The target is an ABM domain-containing protein from Rhodobacterales bacteria. Its binding site combines a helical surface of acidic and hydrophobic residues with neighbouring strands and an acidic loop.

Target sequence: MAQMMNCIKFKPKAGSHDALYKAIAIYLRDYPLPETVRLSAHDIGDGEHALIGFWGDLEDLADVLSNRIDNRFSDVIKPFVTPYPSGDEFQSFSGPGIDYNAFLESDD

The binder is a 118-residue nanobody, starting from this sequence: QVQLVESGGGLVRPGGSLRLSCAASGSISRFDILGWYRQAPGKQRELVARIKSDGSTKYADSVKGRFTISRDNAKNAVYLQMNSLKPEDTAVYYCNAIDLQGRNEAYWGQGTQVTVSS

The predicted pose of the binder on its target:
């Protein structure tokens, strides 16, 4: 079963680390994700953090996003992050998993 | 900003057909999923059909074999062909688009009414 990865990255303001992550924790408590989703936050250097999630399929993420019209994640983090030059509070990317171990069965 | 506009709704007799269209103000090729939802009075909104960027589709059990979702990136539109309509299909139908490669957002149209009645 191929997992879907969705990653969002953002630039926390200096001094906002604890307030940012408290706001994120409250948001996820109030709008919980499916129990099968694995989510973690990481410092990825150069002033950026990443929130990475592993979803059972893309449609679970689509359902979550479709139901958050009035409570967007960007609004929650906006006070605590420096936006990108595009004006966005975060940037995202997604993709299906690749089972690279399957390639060990190739005959050379 | 993305705007989605539905059209093609109306009144039709049981057994009839309608084709709904959803036009986007931006390019629909950027969306990972496009879909149709519906909401009948007093009921929760429900998924009707989805189409992914790879062309794969999903349908609610209640509409399988009767409804077909399609997309045309060149015409910047997504369609729902509804055949063998039943009174239970009466609802407001909404177009939905999901962008996972930039904003991580969902977009909704305003809806178009479909009424199946004698």

Nothing here is measured in the lab: all structures and effects on binding are a model's predictions. Numbering runs sequentially along each chain and follows no antibody scheme.

At the start, the nanobody's I33 in CDR1 and R50, K52 and K58 in CDR2 face the target helix bearing L58, E59 and D63. CDR3 reaches from that helix to target strand residues S92 and S94, and forms salt bridges with target D88 and R72. Each variant is made from the best design so far, called the incumbent.

## Variant 1: I33→V/A106→R

The pair I33→V/A106→R is expected to hurt. In the incumbent, I33 rests on target L58 and E59, and A106 on target L65 and S66. Arginine may be too bulky for the alanine's place, but the variant cannot be positioned reliably, and either substitution could be responsible.

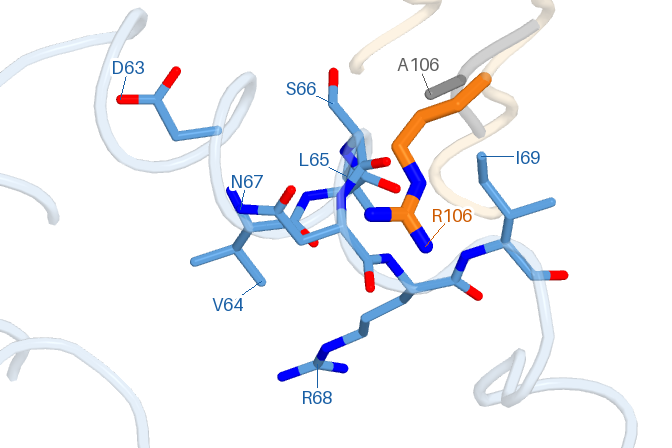
A106→R laid onto the earlier pose near target L65 and S66, with the old side chain gray, the new one orange and target residues blue. Only one of the repeated predictions is pictured each time, with dashes for its possible hydrogen bonds; the discussion ignores those that don't recur across predictions.

## Variant 2: R50→A/K58→Q/L100→V/N104→Q

R50→A/K58→Q/L100→V/N104→Q gives a much poorer predicted binder. It removes the charges that pair with target D63 and E59, shortens the leucine lying against target L58 and L61, and lengthens the amide that hydrogen bonds to target N6. No dependable pose emerges to show which matters most.

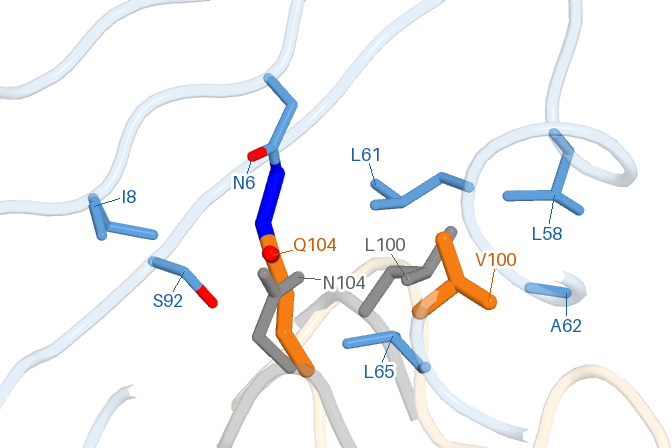
N104→Q and L100→V near target N6, L58, L61 and S92.

## Variant 3: R50→L/K52→H/N96→S/R103→L

Together, R50→L/K52→H/N96→S/R103→L are predicted to be severely damaging. Leucines cannot reproduce the arginines' salt bridges to target D63 and D88, and the residues touching target E59 and S66 change too. Losing positive charge against an acidic site is a plausible cause, though the new arrangement is uncertain.

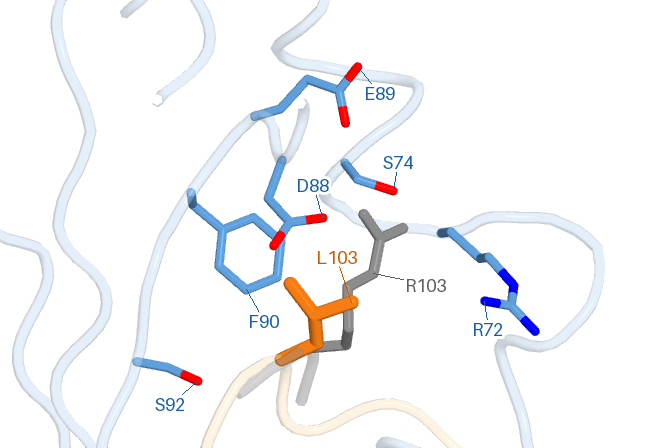
R103→L beside target D88, E89 and F90.

## Variant 4: L100→S/N104→Y

With L100→S/N104→Y, the nanobody is a poorer predicted binder. Serine offers little to cover target L58 and L61, while tyrosine brings a large ring to where asparagine meets target N6, I8, F90 and S92. Lost packing or crowding could explain this, but the model settles on no clear pose.

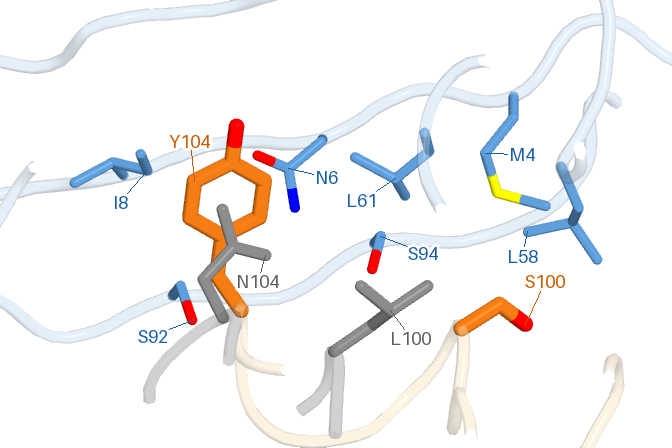
N104→Y and L100→S among target N6, I8, L58 and L61.

## Variant 5: K52→F/L100→R

K52→F/L100→R is predicted to be tolerated, without displacing the incumbent. F52 leans on target L58, whereas the lysine touched E59. R100 keeps contact with target L58 and a backbone hydrogen bond to S94, but leaves L61 and S92. Gains and losses may simply cancel.

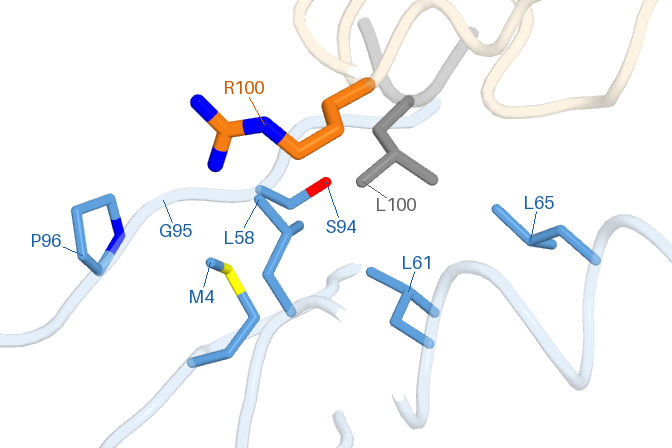
L100→R near target L58, L61 and S94.

## Variant 6: K58→Q

Alone, K58→Q is expected to make little difference. The salt bridge to target E59 gives way to a glancing contact, but the binder's K52 now pairs with that glutamate. One lysine appears able to cover for the other.

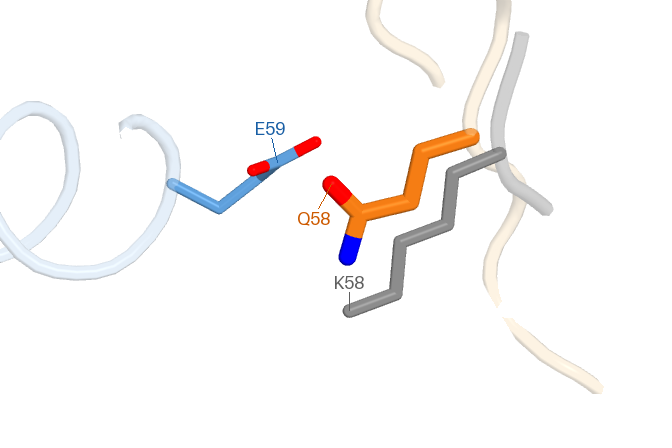
K58→Q beside target E59.

## Variant 7: I33→F/K58→E/L100→Q/N104→W

I33→F/K58→E/L100→Q/N104→W is expected to hurt badly. It puts an acid where lysine paired with target E59, makes the residue against target L58 and L61 polar, and adds bulky rings at positions 33 and 104. Without a trustworthy pose, repulsion and crowding remain guesses.

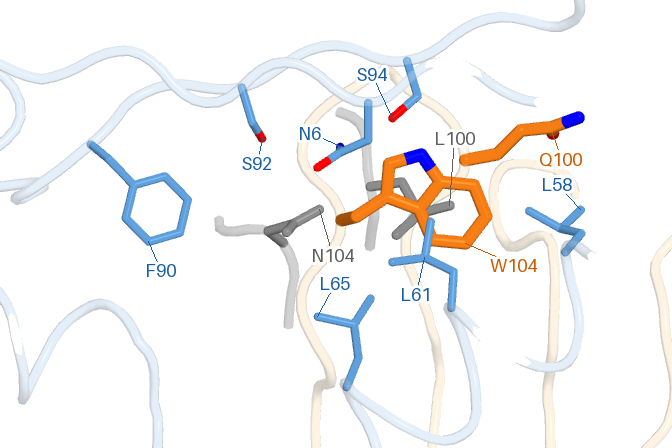
N104→W and L100→Q near target N6, L61, L65 and F90.

## Variant 8: R103→L

The single substitution R103→L is predicted to be neutral. Leucine still touches target D88 but cannot form the salt bridge. Elsewhere, the binder's Y37 gains a hydrogen bond to target S66, while its K58 loses the bridge to target E59. The charge at 103 seems dispensable, so its loss alone is unlikely to explain variant 3.

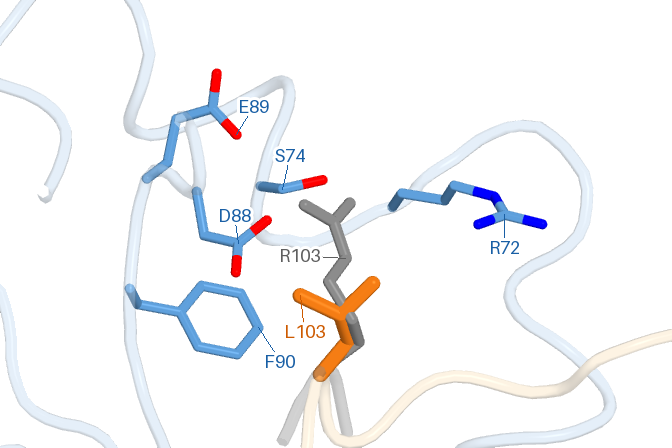
R103→L with target R72, D88, E89 and F90.

## Variant 9: N96→I/G102→K

N96→I/G102→K is predicted to be damaging, leaving the starting design as the incumbent. Isoleucine cannot make the asparagine's hydrogen bond to target S66, and lysine adds a long, charged side chain where the backbone pairs with target S92. The modelled complex is too uncertain to separate these effects.

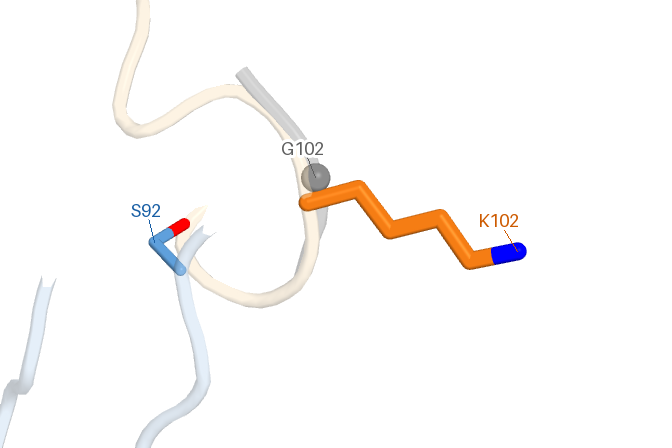
G102→K next to target S92.

## Variant 10: K52→Y

K52→Y yields a better predicted binder and becomes the incumbent. Lysine merely rested against target E59; tyrosine hydrogen bonds to it and also lies against target L58. A ring tipped with a hydroxyl seems well suited to these adjacent hydrophobic and acidic residues. The binder's I33 and R50 also gain contact with target A62, although its A106 loses packing against the helix.

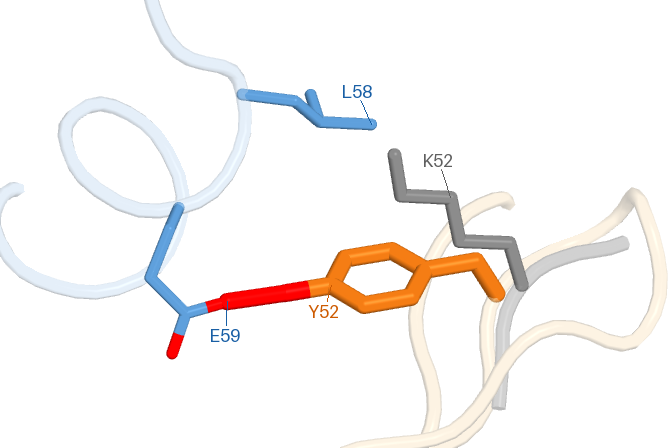
K52→Y beside target L58 and E59.

## Variant 11: K58→E/N96→S/G102→Y/R103→K

K58→E/N96→S/G102→Y/R103→K is predicted to be tolerated, but is not carried forward. Y102 preserves the backbone pairing with target S92, and K103 keeps a salt bridge to target D88. Yet E58 sits near the like charges of target E59 and D63, and S96 lets go of target S66. The contacts do not explain why this costs so little.

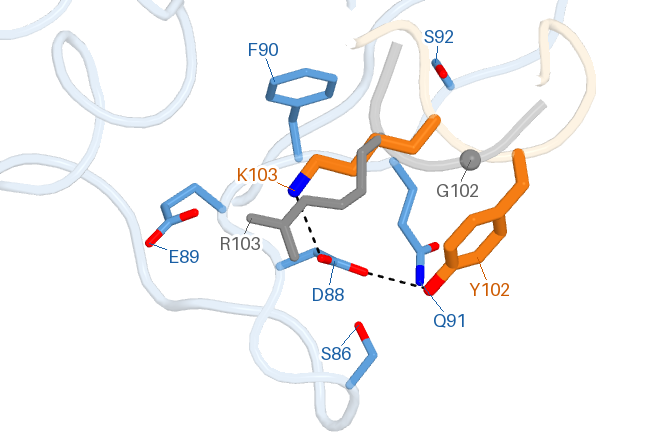
R103→K and G102→Y near target D88, E89 and S92.

## Variant 12: G102→Y

By itself, G102→Y is expected neither to help nor to hurt, so the incumbent stands. Tyrosine retains glycine's hydrogen bonds to target S92. These use the binder's backbone, which probably explains how they survive so large a change in side chain.

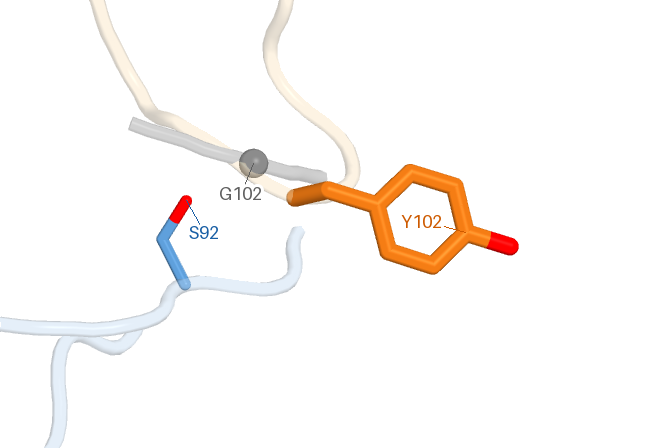
G102→Y next to target S92.

## Variant 13: Y52→V/G102→A

Y52→V/G102→A is predicted to be advantageous and takes over as the incumbent. Valine stays against target L58 but gives up the hydrogen bond to E59, while alanine maintains the backbone pairing with target S92. The binder's L100 and R103 gain packing on target S94 and F90, respectively. Hydrophobic contact may matter more than the hydroxyl at 52, though neither substitution is tested alone.

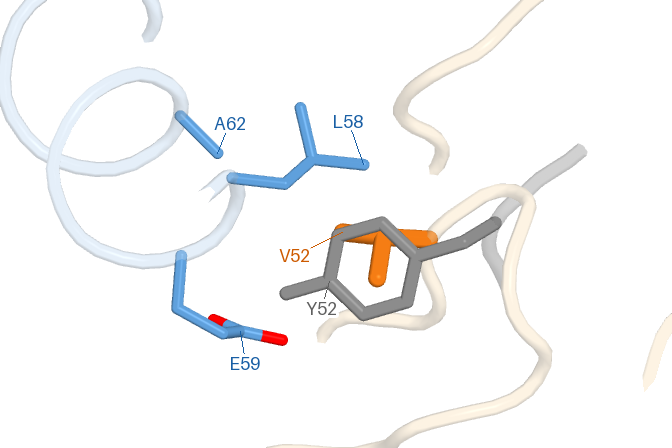
Y52→V near target L58, E59 and A62.

## Variant 14: V52→Y/K58→N/A102→G/N104→F

The combination V52→Y/K58→N/A102→G/N104→F is expected to help, and is the new incumbent. It undoes both substitutions of variant 13, restoring the tyrosine's hydrogen bond to target E59. N58 also hydrogen bonds to that glutamate, which the lysine had only grazed in the previous incumbent.

F104 exchanges asparagine's hydrogen bonds to target N6 and S92 for packing against target N6, W55, L61, L65 and S94. The ring plausibly fills a largely hydrophobic patch between helix and strands, but the credit belongs to the whole set of substitutions.

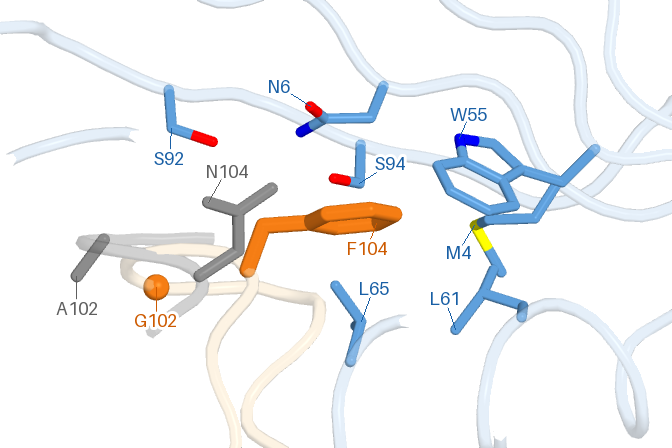
N104→F and A102→G among target N6, W55, L61, L65 and S92.

## Variant 15: N58→K/A106→Y

A far poorer predicted binder results from N58→K/A106→Y. Lysine regains its salt bridge to target E59, but Y106 only brushes target R68, losing alanine's packing on target L65 and backbone hydrogen bond to R72. The binder's Y52 and N96 lose hydrogen bonds too. Since earlier incumbents carry K58, the bulk at 106 is the likelier cause.

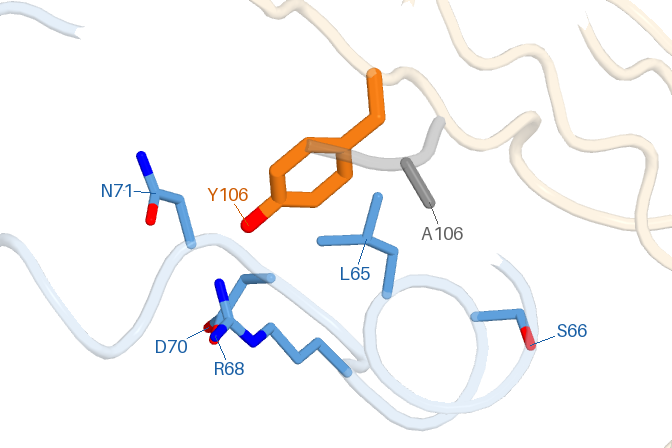
A106→Y near target L65, S66 and R68.

## Variant 16: N96→S/F104→M

N96→S/F104→M is expected to hurt. Serine drops the hydrogen bond to target S66. Methionine still meets target N6 and L65, but trades W55, L61 and S94 for F90 and S92. Because N96→S is tolerated within variant 11, suspicion falls mainly on the loss of the ring.

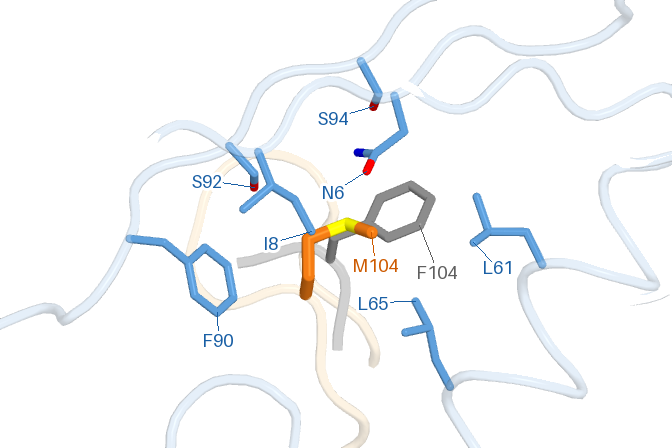
F104→M among target N6, L61, L65 and F90.

## Variant 17: Y52→F/G102→S/R103→P/F104→Q

Y52→F/G102→S/R103→P/F104→Q is predicted to be highly damaging. F52 cannot hydrogen bond to target E59, and P103 forfeits the salt bridges to target D88 and E89. S102 pairs with the backbone of target S92, while Q104 hydrogen bonds to target N6 and S94 but leaves W55 and L61. The new polar contacts apparently do not repay the losses.

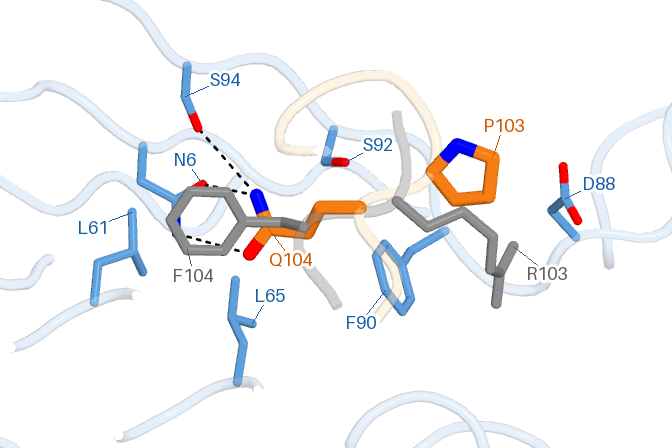
F104→Q and R103→P near target N6, L65, D88 and F90.

## Variant 18: N58→K/R103→P/F104→L/E105→P

With N58→K/R103→P/F104→L/E105→P, the design is a much poorer predicted binder, and the incumbent stays. K58 again pairs with target E59, but CDR3 shifts along the site. P103 now bonds to the backbone of target S92, L104 moves out to target D88, and P105 meets target L65, F90 and S92 in place of the glutamate's salt bridge to R72. The prolines may force this rearrangement by restricting the backbone.

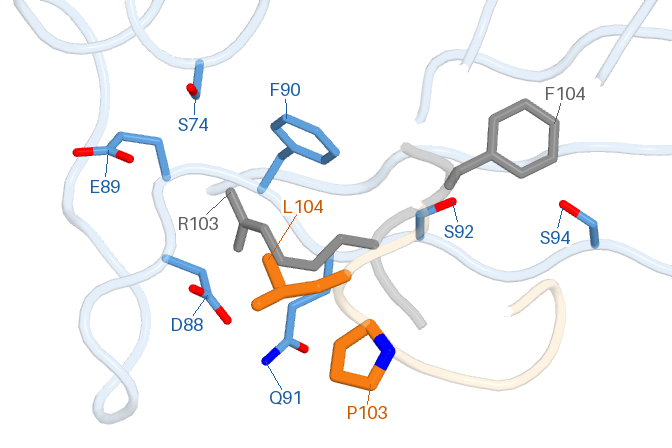
R103→P and F104→L near target D88, F90, Q91 and S92.

## The final design

Variant 14 is the best overall, a far better predicted binder than the start, with moderate confidence in its modelled interface. Its net substitutions are K52→Y/K58→N/N104→F.

Final sequence: QVQLVESGGGLVRPGGSLRLSCAASGSISRFDILGWYRQAPGKQRELVARIYSDGSTNYADSVKGRFTISRDNAKNAVYLQMNSLKPEDTAVYYCNAIDLQGRFEAYWGQGTQVTVSS

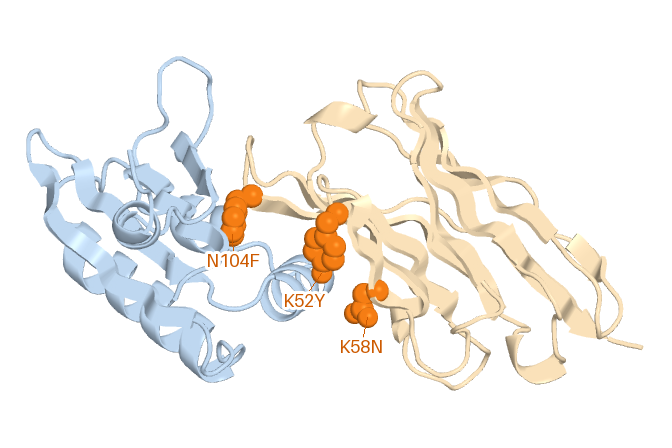
The whole final complex, with the target pale blue, the binder pale orange and side chains that differ from the start as orange spheres.

## What this target wants from a binder

In CDR2, the predictions favor a side chain at 52 that can pack against target L58. Tyrosine is the only substitution expected to help on its own, though valine also appears in an improved design. Binder R50 supplies positive charge to target E59 and D63, while position 58 is more permissive, with neutral asparagine sufficient.

In CDR3, they favor phenylalanine at 104, against target W55, L61 and L65. Size alone may not suffice: tyrosine, tryptophan, methionine, leucine and glutamine all appear there only in poorer predicted binders, though always alongside other substitutions. Around it, the best design keeps a hydrophobic L100, backbone hydrogen bonds to target S92 and S94, an acidic E105 for target R72, and a small A106. Position 102 tolerates tyrosine, and 103 tolerates leucine.

On the evidence of combined substitutions, the predictions argue against removing the binder's R50, placing a bulky residue at 106, or introducing proline at 103 or 105.